The chemical problem here is a greasy patch with charged edges. On the target, F106 sits at the center of a helical surface, with L105, F109, W197 and W234 nearby. Around them lie lysines K128 and K193 and acids E112 and D125. A binder has to cover the aromatic surface with nonpolar side chains while giving the charged groups at the rim suitable partners.

The target is a DUF547 domain-containing protein from an Acidobacteriota bacterium, possibly one domain of it. The structures and the verdicts below all come from a model's computed view of the interface; nothing here was measured at the bench.

Target sequence: MLLCFWIWAQLNPFTAQPEIFDDLQKVYDVIVLEDGRVDYKTLKSRPDLIQTLDRVSDYASQVDILQLKDRSVQIAFFSNLYNVWVLRGVIKAWPIGSVREIKILFGFFTQENWNLGNQKISLNDLEKLWIRPLDARTHFLINCASVSCPHLSSQVFRPENVEDQMERLALAYLSDPAQNRFDPASGVWHLSKIFDWYEADFGGRQGIIEFIQKRVPDQASFNPRKILHIDYNWNLNGPTQ

The binder is a 66-residue minibinder with three helices.

Starting binder sequence: MTEIEARIKYLMRELRREQASGNPDKARIISIARQLQDLMERSEDGNGDAFLIDLLEKLIAFVEAE

Co-folded model of the target and the binder:
């Protein structure tokens, strides 16, 4: 009878406010294109879709972070929130050709423009403090609105699907020749800058090698002679006008 | 709140203020960006800071090309 009181002290946003995430999925159904781009033109023209993004942010501003104790809930909630904030930030500045055109690229990721649990934080703070510590594969859930980012998932993350989504999105990113290239003739891997910037999250150079060997069948027994990194394409991942 | 973190916050505000100026001082922007990179390299957890250090390098290159 009363044994469930402490269960109620744990917060699962997806059961407490399911309508917000159901409505977010409707936004994604409109704006996430089959080729992995985002239809910013349609989003800008739809105040109702923008309002849904704002409802997610309003909920996050009131959440008690310490009650988000389940790992799958944390991964899904914070990764969805990151992507919502990026969409909202891009739309505020749209039309633009890249996030660099939001005037101060450093400022886009570092300005404390967003509210989480009554704290003002940046996109970089959300990623560094609340997303990256949970799993190295979370790098493939978050979209920075640039061509070289992992694609925005067509499905809103939920606790029951996020483990499988992390693996699926990591595989999709590794297999994309625009993001990573494996040259058997030279023995050189040309990897995304994600693996350079966040090398420690993957367990260093050897951890990156093992991460890729596990997930890219053609590389399962291959030990690269050298790892180089592909120049990051900061162009907007959707219509610029 | 550490002294390094407080210094980083201060320099970020100064960089933002200089960039928003009607007549930004290019040399000061580069100096602040280099100081931020140095402090970020010294921080206890430098992993996430590699991204920011690279963004600051691109800012410096952009300012120098102008």
């Amino acid at each position: 009878m009363l044994l469930c009181f402490w269960i109620w002290a744990q917060l699962n946003p997806f059961t407490a406010q399911p309508e917000i995430f159901d409505d977010l999925q409707k936004v994604y159904d409109v704006i996430v294109l089959e080729d992995g781009r985002v239809d910013y033109k349609t989003l800008k023209s739809r105040p109702d879709l923008i309002q849904t993004l704002d409802r997610v942010s309003d909920y996050a501003s009131q959440v008690d972070i310490l009650q988000l104790k389940d790992r799958s809930v944390q991964i899904a909630f914070f990764s969805n929130l990151y992507n919502v904030w990026v969409l909202r930030g891009v739309i505020k500045a749209w039309p633009i050709g890249s996030v660099r055109e939001i005037k101060i690229l450093f400022g886009f990721f570092t300005q404390e423009n967003w509210n989480l649990g009554n704290q003002k934080i940046s996109l970089n703070d959300l990623e560094k403090l609340w997303i990256r510590p949970l799993d190295a594969r979370t790098h493939f859930l978050i979209n920075c609105a640039s061509v070289s980012c992992p694609h925005l998932s067509s499905q809103v993350f939920r606790p029951e699907n996020v483990e499988d989504q992390m693996e699926r999105l990591a595989l999709a990113y590794l297999s994309d020749p625009a993001q990573n290239r494996f040259d058997p003739a030279s023995g050189v891997w040309h990897l995304s800058k994600i693996f350079d910037w966040y090398e420690a999250d993957f367990g260093g150079r050897q951890g990156i090698i093992e991460f890729i060997q596990k997930r890219v069948p053609d590389q399962a027994s291959f030990n690269p002679r050298k790892i180089l990194h592909i120049d990051y394409n900061w162009n907007l991942n959707g219509p610029t006008q | 709140m550490t002294e390094i973190e407080a210094r980083i916050k201060y320099l970020m505000r100064e960089l933002r203020r200089e960039q928003a100026s009607g007549n930004p001082d290019k040399a000061r922007i580069i100096s602040i960006a280099r100081q931020l990179q140095d402090l970020m390299e010294r921080s206890e957890d430098g992993n996430g800071d590699a991204f920011l250090i690279d963004l600051l390098e691109k800012l410096i290159a952009f300012v120098e090309a102008e």

In this first reference, binder residues M12, L15, M40, L52, L55 and L56 all pack against target F106. F51 reaches F109, W197, Y198 and W234, and A50 also touches W197. At the rim, D49 pairs with K128, while D54 pairs with K193 and hydrogen-bonds to W197.

## Mutant 1: Q19->I

This mutant ranks far lower than the reference in silico. Q19 lies on the binder's helix 1, where it only grazes target I104. With isoleucine there, the model no longer settles on a trustworthy arrangement, so no new contacts can be read. The replacement trades a polar side chain for a nonpolar one, but so light a contact does not explain so large a drop. The starting design remains the reference.

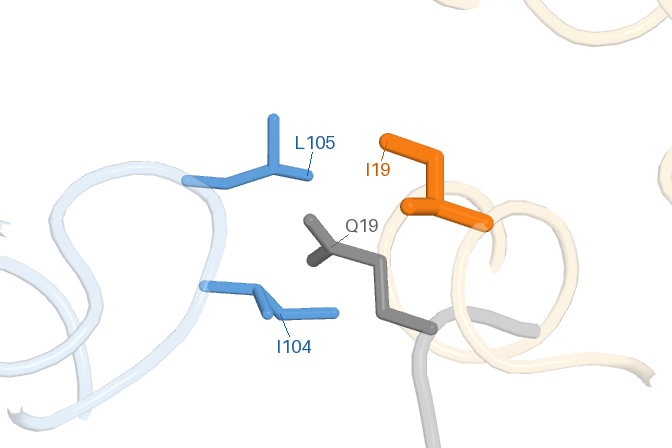
Close-up of Q19->I with target residues I104 and L105; the old side chain is gray, the new one orange and the target blue. Each close-up shows one of several predicted models, with close polar atoms joined by dashes; the text goes by what most predictions agree on, which may be fewer bonds.

## Mutant 2: L15->Y/L52->M/D54->W/L55->F

Computed to be strongly unfavorable, this four-part mutant leaves the reference unchanged. L15 sits on helix 1 against F106; the other three positions are on helix 3. There L52 covers F106, T110 and N124, L55 covers L105, F106 and W234, and D54 holds K193 and W197. The prediction for the mutant is too uncertain to show what replaces these contacts. Tryptophan at 54 cannot supply the negative charge that faces K193, which may contribute, but the four replacements cannot be separated.

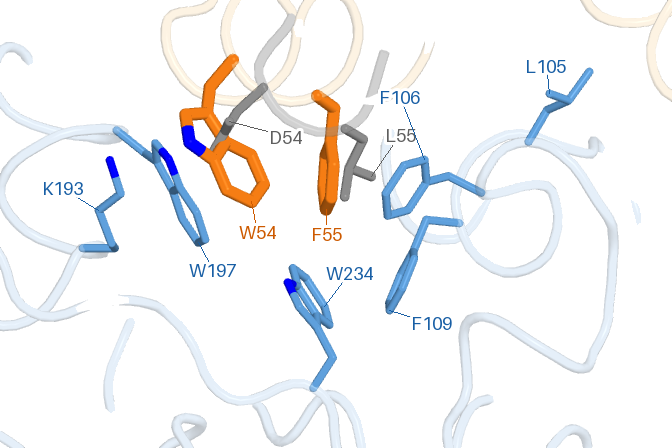
Close-up of L55->F and D54->W with target residues L105, F106, F109, K193, W197 and W234.

## Mutant 3: Q19->T/D45->Q

The model makes this pair much less likely to bind than the reference, which stays in place. Q19 touches I104 lightly from helix 1, and D45, in the loop before helix 3, comes only marginally near K128. Threonine keeps a polar group at 19 but is shorter; glutamine at 45 removes a negative charge. No reliable placement emerges for either new side chain. The slight original contacts do not account for the size of the loss, and the pair does not reveal which replacement matters more.

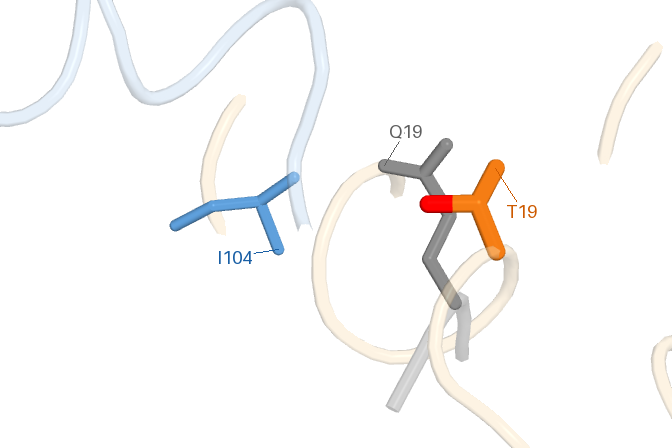
Close-up of Q19->T with target residue I104.

## Mutant 4: A50->V/L52->V

This mutant underperforms the reference in silico, by a plain rather than a drastic margin. Both positions are on helix 3. V50 still packs against W197, as A50 does. At 52 the change is clearer: leucine packs on F106, T110 and N124, whereas valine only skims F106 and N124. A likely reason is that the shorter valine fills less of the space beside F106, although the paired replacements prevent a firm assignment. The starting design is still the reference.

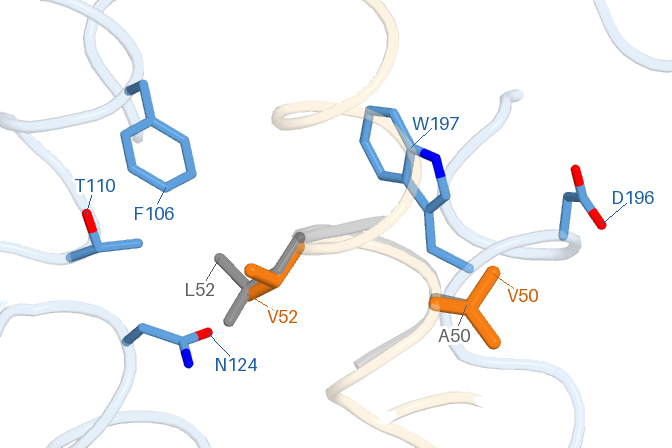
Close-up of L52->V and A50->V with target residues F106, T110, N124, D196 and W197.

## Mutant 5: L55->K

Lysine at 55 is computed to be highly unfavorable, and the reference does not change. L55 is on helix 3, with its nonpolar side chain against L105, F106 and W234. The model gives no dependable position for K55, so its contacts remain unknown. The probable difficulty is placing a positive charge where the target offers mainly greasy and aromatic surface. This is a single replacement, so the predicted loss belongs to position 55 itself.

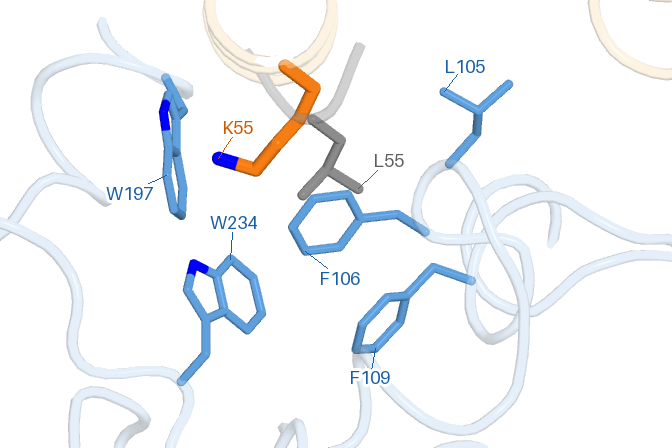
Close-up of L55->K with target residues L105, F106, F109, W197 and W234.

## Mutant 6: D49->F

This mutant ranks far below the reference, which is kept. D49 stands near the start of helix 3 and forms a salt bridge with target K128. Phenylalanine has no charge with which to answer that lysine, a plausible contributor to the loss. What F49 does instead cannot be described, because the predicted complex lacks a confident arrangement.

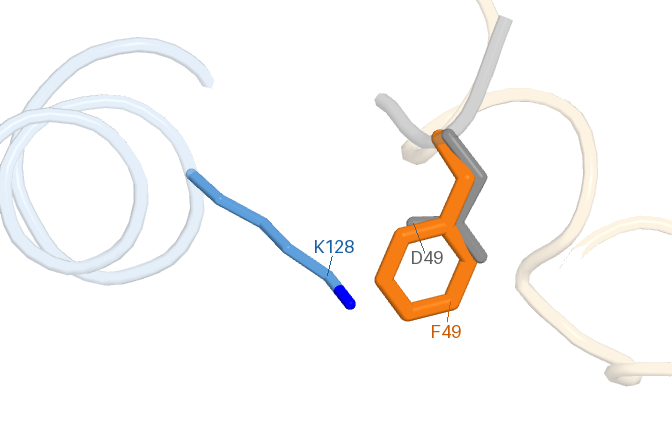
Close-up of D49->F with target residue K128.

## Mutant 7: A50->Y

The model favors this replacement: the mutant ranks higher and becomes the reference. On helix 3, small A50 packs on W197, and Y50 keeps that partner. The larger side chain can probably cover more of the tryptophan. Elsewhere, binder K9 gains a salt bridge with D125 and K58 now packs on W234. These accompany the replacement, but the contacts do not show how much each adds to the predicted gain.

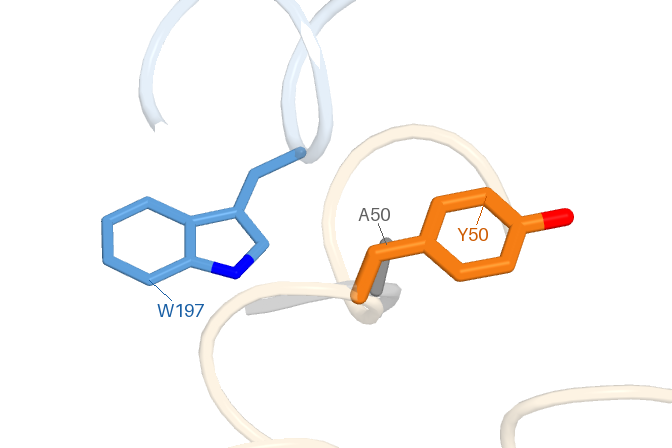
Close-up of A50->Y with target residue W197.

## Mutant 8: M12->Q/F51->M

This pair outperforms the Y50 reference in silico and is carried forward. In that reference, M12 on helix 1 packs on F106 and T110; Q12 retains both contacts. F51 on helix 3 touches F109, W197, Y198 and W234, while M51 keeps all but Y198. Methionine is still nonpolar, which plausibly lets it remain against the aromatic surface without a ring of its own. Neither replacement can claim the improvement alone.

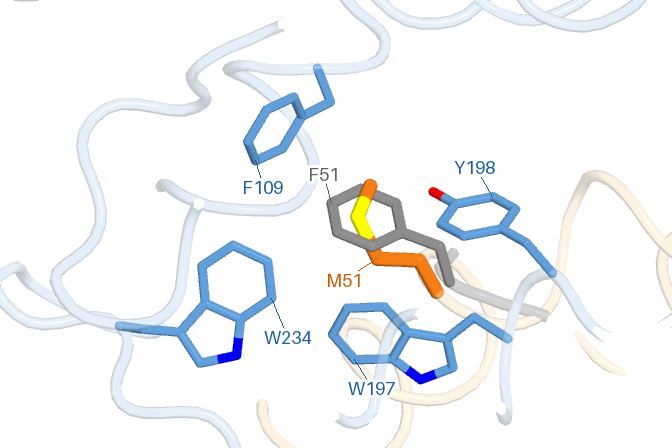
Close-up of F51->M with target residues F109, W197, Y198 and W234.

## Mutant 9: L36->R/D49->N/L56->P/K58->L

Four replacements together make binding much less likely, by the model, and the reference stands. L36 on helix 2 and L56 on helix 3 both pack on F106. D49 pairs with K128, and K58 packs on I102 and W234. None of the new side chains has a trustworthy placement. Proline is poorly suited to the middle of a helix, so P56 may disturb helix 3, but the loss cannot be divided among the four.

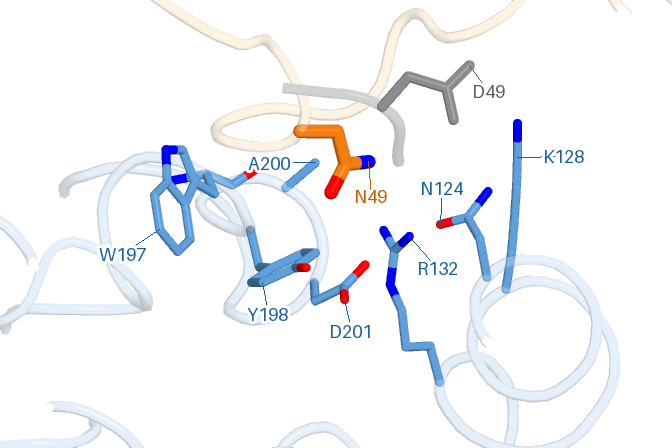
Close-up of D49->N, laid onto the earlier design's pose, with target residues N124, K128, R132, W197, Y198, A200 and D201.

## Mutant 10: Y50->K

This mutant ranks about level with the reference, so Y50 is retained. On helix 3, K50 packs on W197 just as Y50 does, and D45 in the preceding loop gains contact with K128. Lysine has a long carbon chain beneath its charge, which may explain how it can stand in for tyrosine against the tryptophan. An aromatic ring therefore does not appear essential here.

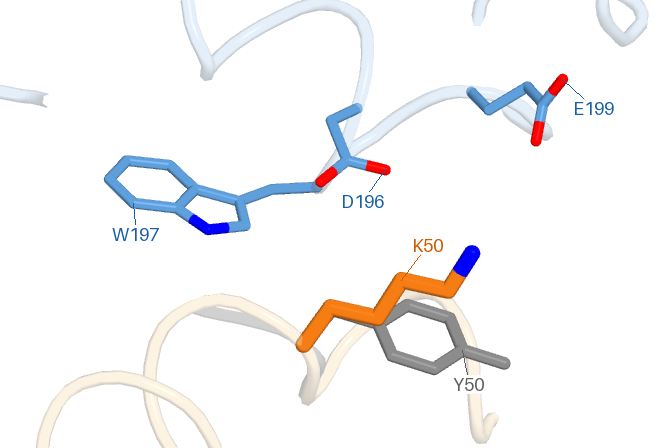
Close-up of Y50->K with target residues D196, W197 and E199.

## Mutant 11: L55->F

Phenylalanine at 55 is computed to be far less favorable than leucine, and the reference remains as it is. L55 on helix 3 packs on L105, F106, F109 and W234. F55 keeps three of these, loses F109 and adds I102. Around it, M40 and L52 lose their packing on F106. There are gains too: R16 hydrogen-bonds to T110, Q19 packs on K103, and the backbone of N47 hydrogen-bonds to R132. The bulkier ring may crowd its greasy neighbors, but the contacts do not fully explain so large a drop.

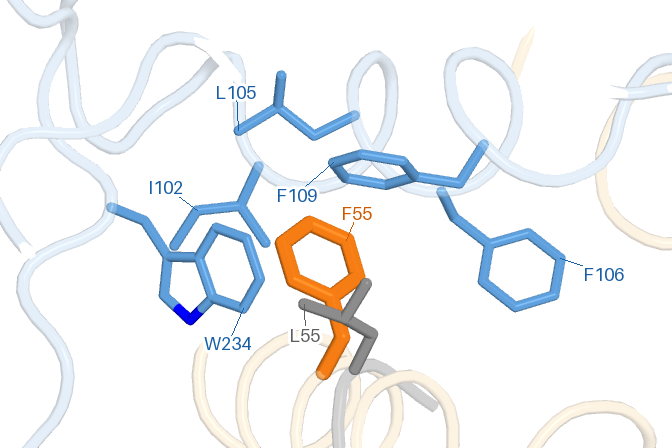
Close-up of L55->F with target residues I102, L105, F106, F109 and W234.

## Mutant 12: L36->I/D49->Y/Y50->K/F62->V

This combination ranks higher in the model's view and becomes the reference. I36 on helix 2 preserves the packing on F106. On helix 3, K50 still covers W197 and V62 still covers I102 and K103, as F62 does. Y49 gives up D49's salt bridge and merely brushes K128, while E5 on helix 1 acquires a salt bridge with that lysine. L52 loses its contact with N124. The new E5 pairing may offset the charge lost at 49, but the gain belongs to the group, not to any one replacement.

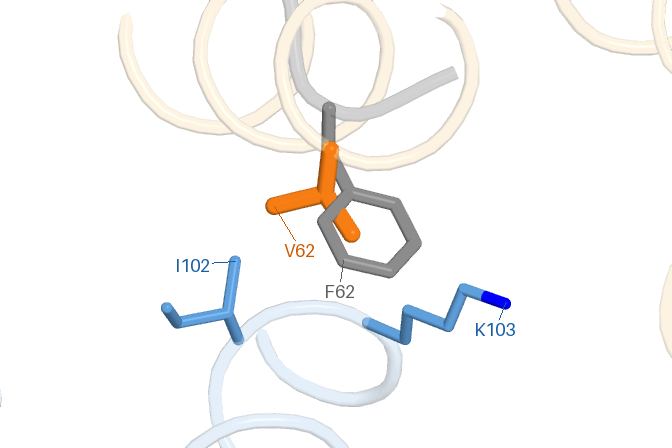
Close-up of F62->V with target residues I102 and K103.

## Mutant 13: S43->A/G48->D

This pair underperforms the new reference by a wide margin, so that reference is kept. S43 on helix 2 has no steady contact with the target. G48, in the loop before helix 3, only skims R132, W197 and Y198. The mutant yields no reliable interface to compare. Aspartate adds both bulk and charge where glycine has no side chain, a possible source of trouble, though the contacts do not establish it.

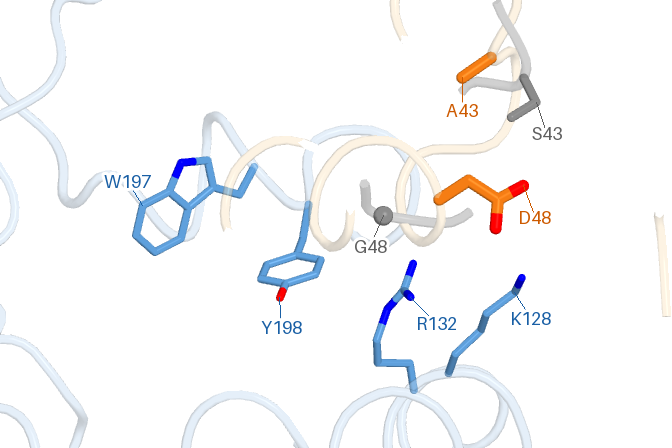
Close-up of G48->D and S43->A, laid onto the earlier design's pose, with target residues K128, R132, W197 and Y198.

## Mutant 14: D54->S/L55->E

The model strongly disfavors this pair, and the reference is unchanged. Both positions are on helix 3. D54 forms a salt bridge with K193 and a hydrogen bond to W197; S54 has no steady target contact. L55 packs on L105, F106, F109 and W234, while E55 keeps only F106 among them and pairs with R100. The binder also shifts: Q12 leaves F106 and T110, and L15 moves from F106 to L105. R16 gains a hydrogen bond to T110 and Q19 gains packing on I104. Losing charge at 54 and greasy cover at 55 probably outweighs the new contacts.

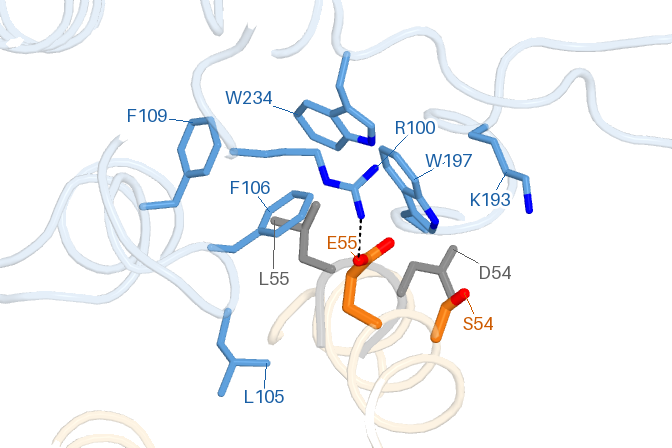
Close-up of L55->E and D54->S with target residues R100, L105, F106, F109, K193, W197 and W234.

## Mutant 15: E5->Y/D54->E/L56->W/E66->Q

This mutant ranks far lower, leaving the reference in place. E5 on helix 1 pairs with K128; Y5 packs on that lysine and hydrogen-bonds to D125. E54 on helix 3 keeps the contacts with K193 and W197 but brings its negative charge near D196. W56 still packs on F106. At the chain's end, Q66 loses E66's salt bridge with K103. The pose moves as well: Q12 leaves F106, R16 loses its hydrogen bond to Q111, and Q19 loses one to the backbone of K103. K9 gains packing on E112, and L59 gains F106. Weaker charge pairing is a plausible factor, but no single replacement is isolated.

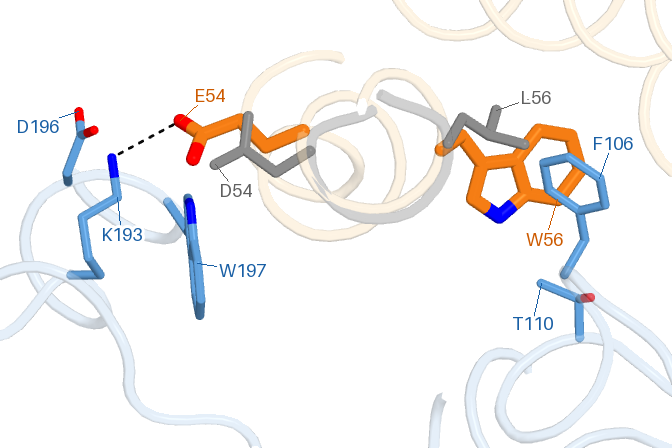
Close-up of D54->E and L56->W with target residues F106, T110, K193, D196 and W197.

## Mutant 16: M51->Q/D54->F/L55->R/E66->R

This combination is computed to be strongly unfavorable, and the reference holds. On helix 3, M51 packs on F109, W197 and W234, D54 serves K193 and W197, and L55 covers L105, F106, F109 and W234. At the chain's end, E66 pairs with K103. The mutant has no dependable pose from which to read new contacts. R66 would set like charge toward K103, one possible problem among several that cannot be separated.

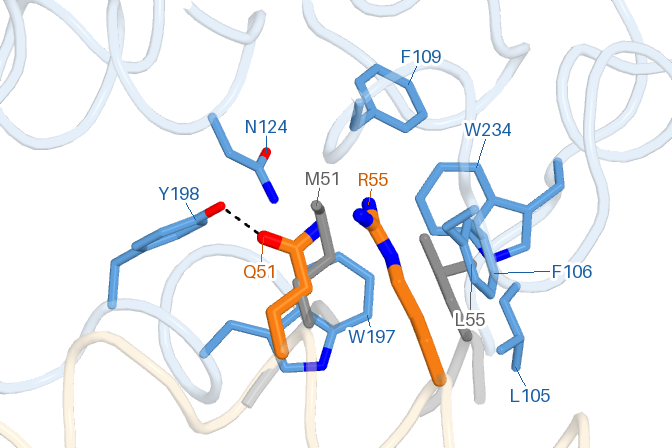
Close-up of L55->R and M51->Q with target residues L105, F106, F109, N124, W197, Y198 and W234.

## What this target wants

The best design overall is mutant 12, which ranks far higher than the starting binder and has a confidently predicted interface.

Best binder sequence: MTEIEARIKYLQRELRREQASGNPDKARIISIARQIQDLMERSEDGNGYKMLIDLLEKLIAVVEAE

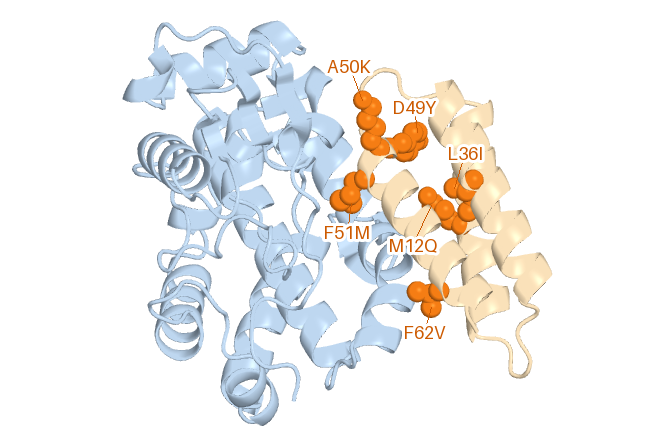
The whole final complex, with the target pale blue, the binder pale orange and the side chains that differ from the start shown as orange spheres.

The predictions favor a nonpolar core around target F106, supplied by binder residues L15, I36, M40, L52, L55 and L56. Position 55 carries the clearest lesson: leucine suits it, while lysine and phenylalanine each fail alone. Glutamate and arginine also appear there in losing combinations. At 52, leucine seems preferable to the shorter valine, though that comparison includes a change at 50. Position 51 accepts methionine against F109, W197 and W234. Position 50 wants a side chain long enough to cover W197, and tyrosine and lysine serve about equally.

At the rim, the favored pattern is opposite charge: D54 toward K193, E66 toward K103, E5 toward K128, and K9 toward E112 and D125. Every replacement tried at D54 or E66 sits in a losing combination, so keeping both acids is prudent rather than proven. Position 49 is less strict: phenylalanine fails alone, yet tyrosine is accepted in a group where E5 takes over K128.

The predictions advise against charge in the greasy center and against assuming that a larger ring will pack better. They also urge caution at Q19 and G48, where light contacts give little warning of large predicted losses.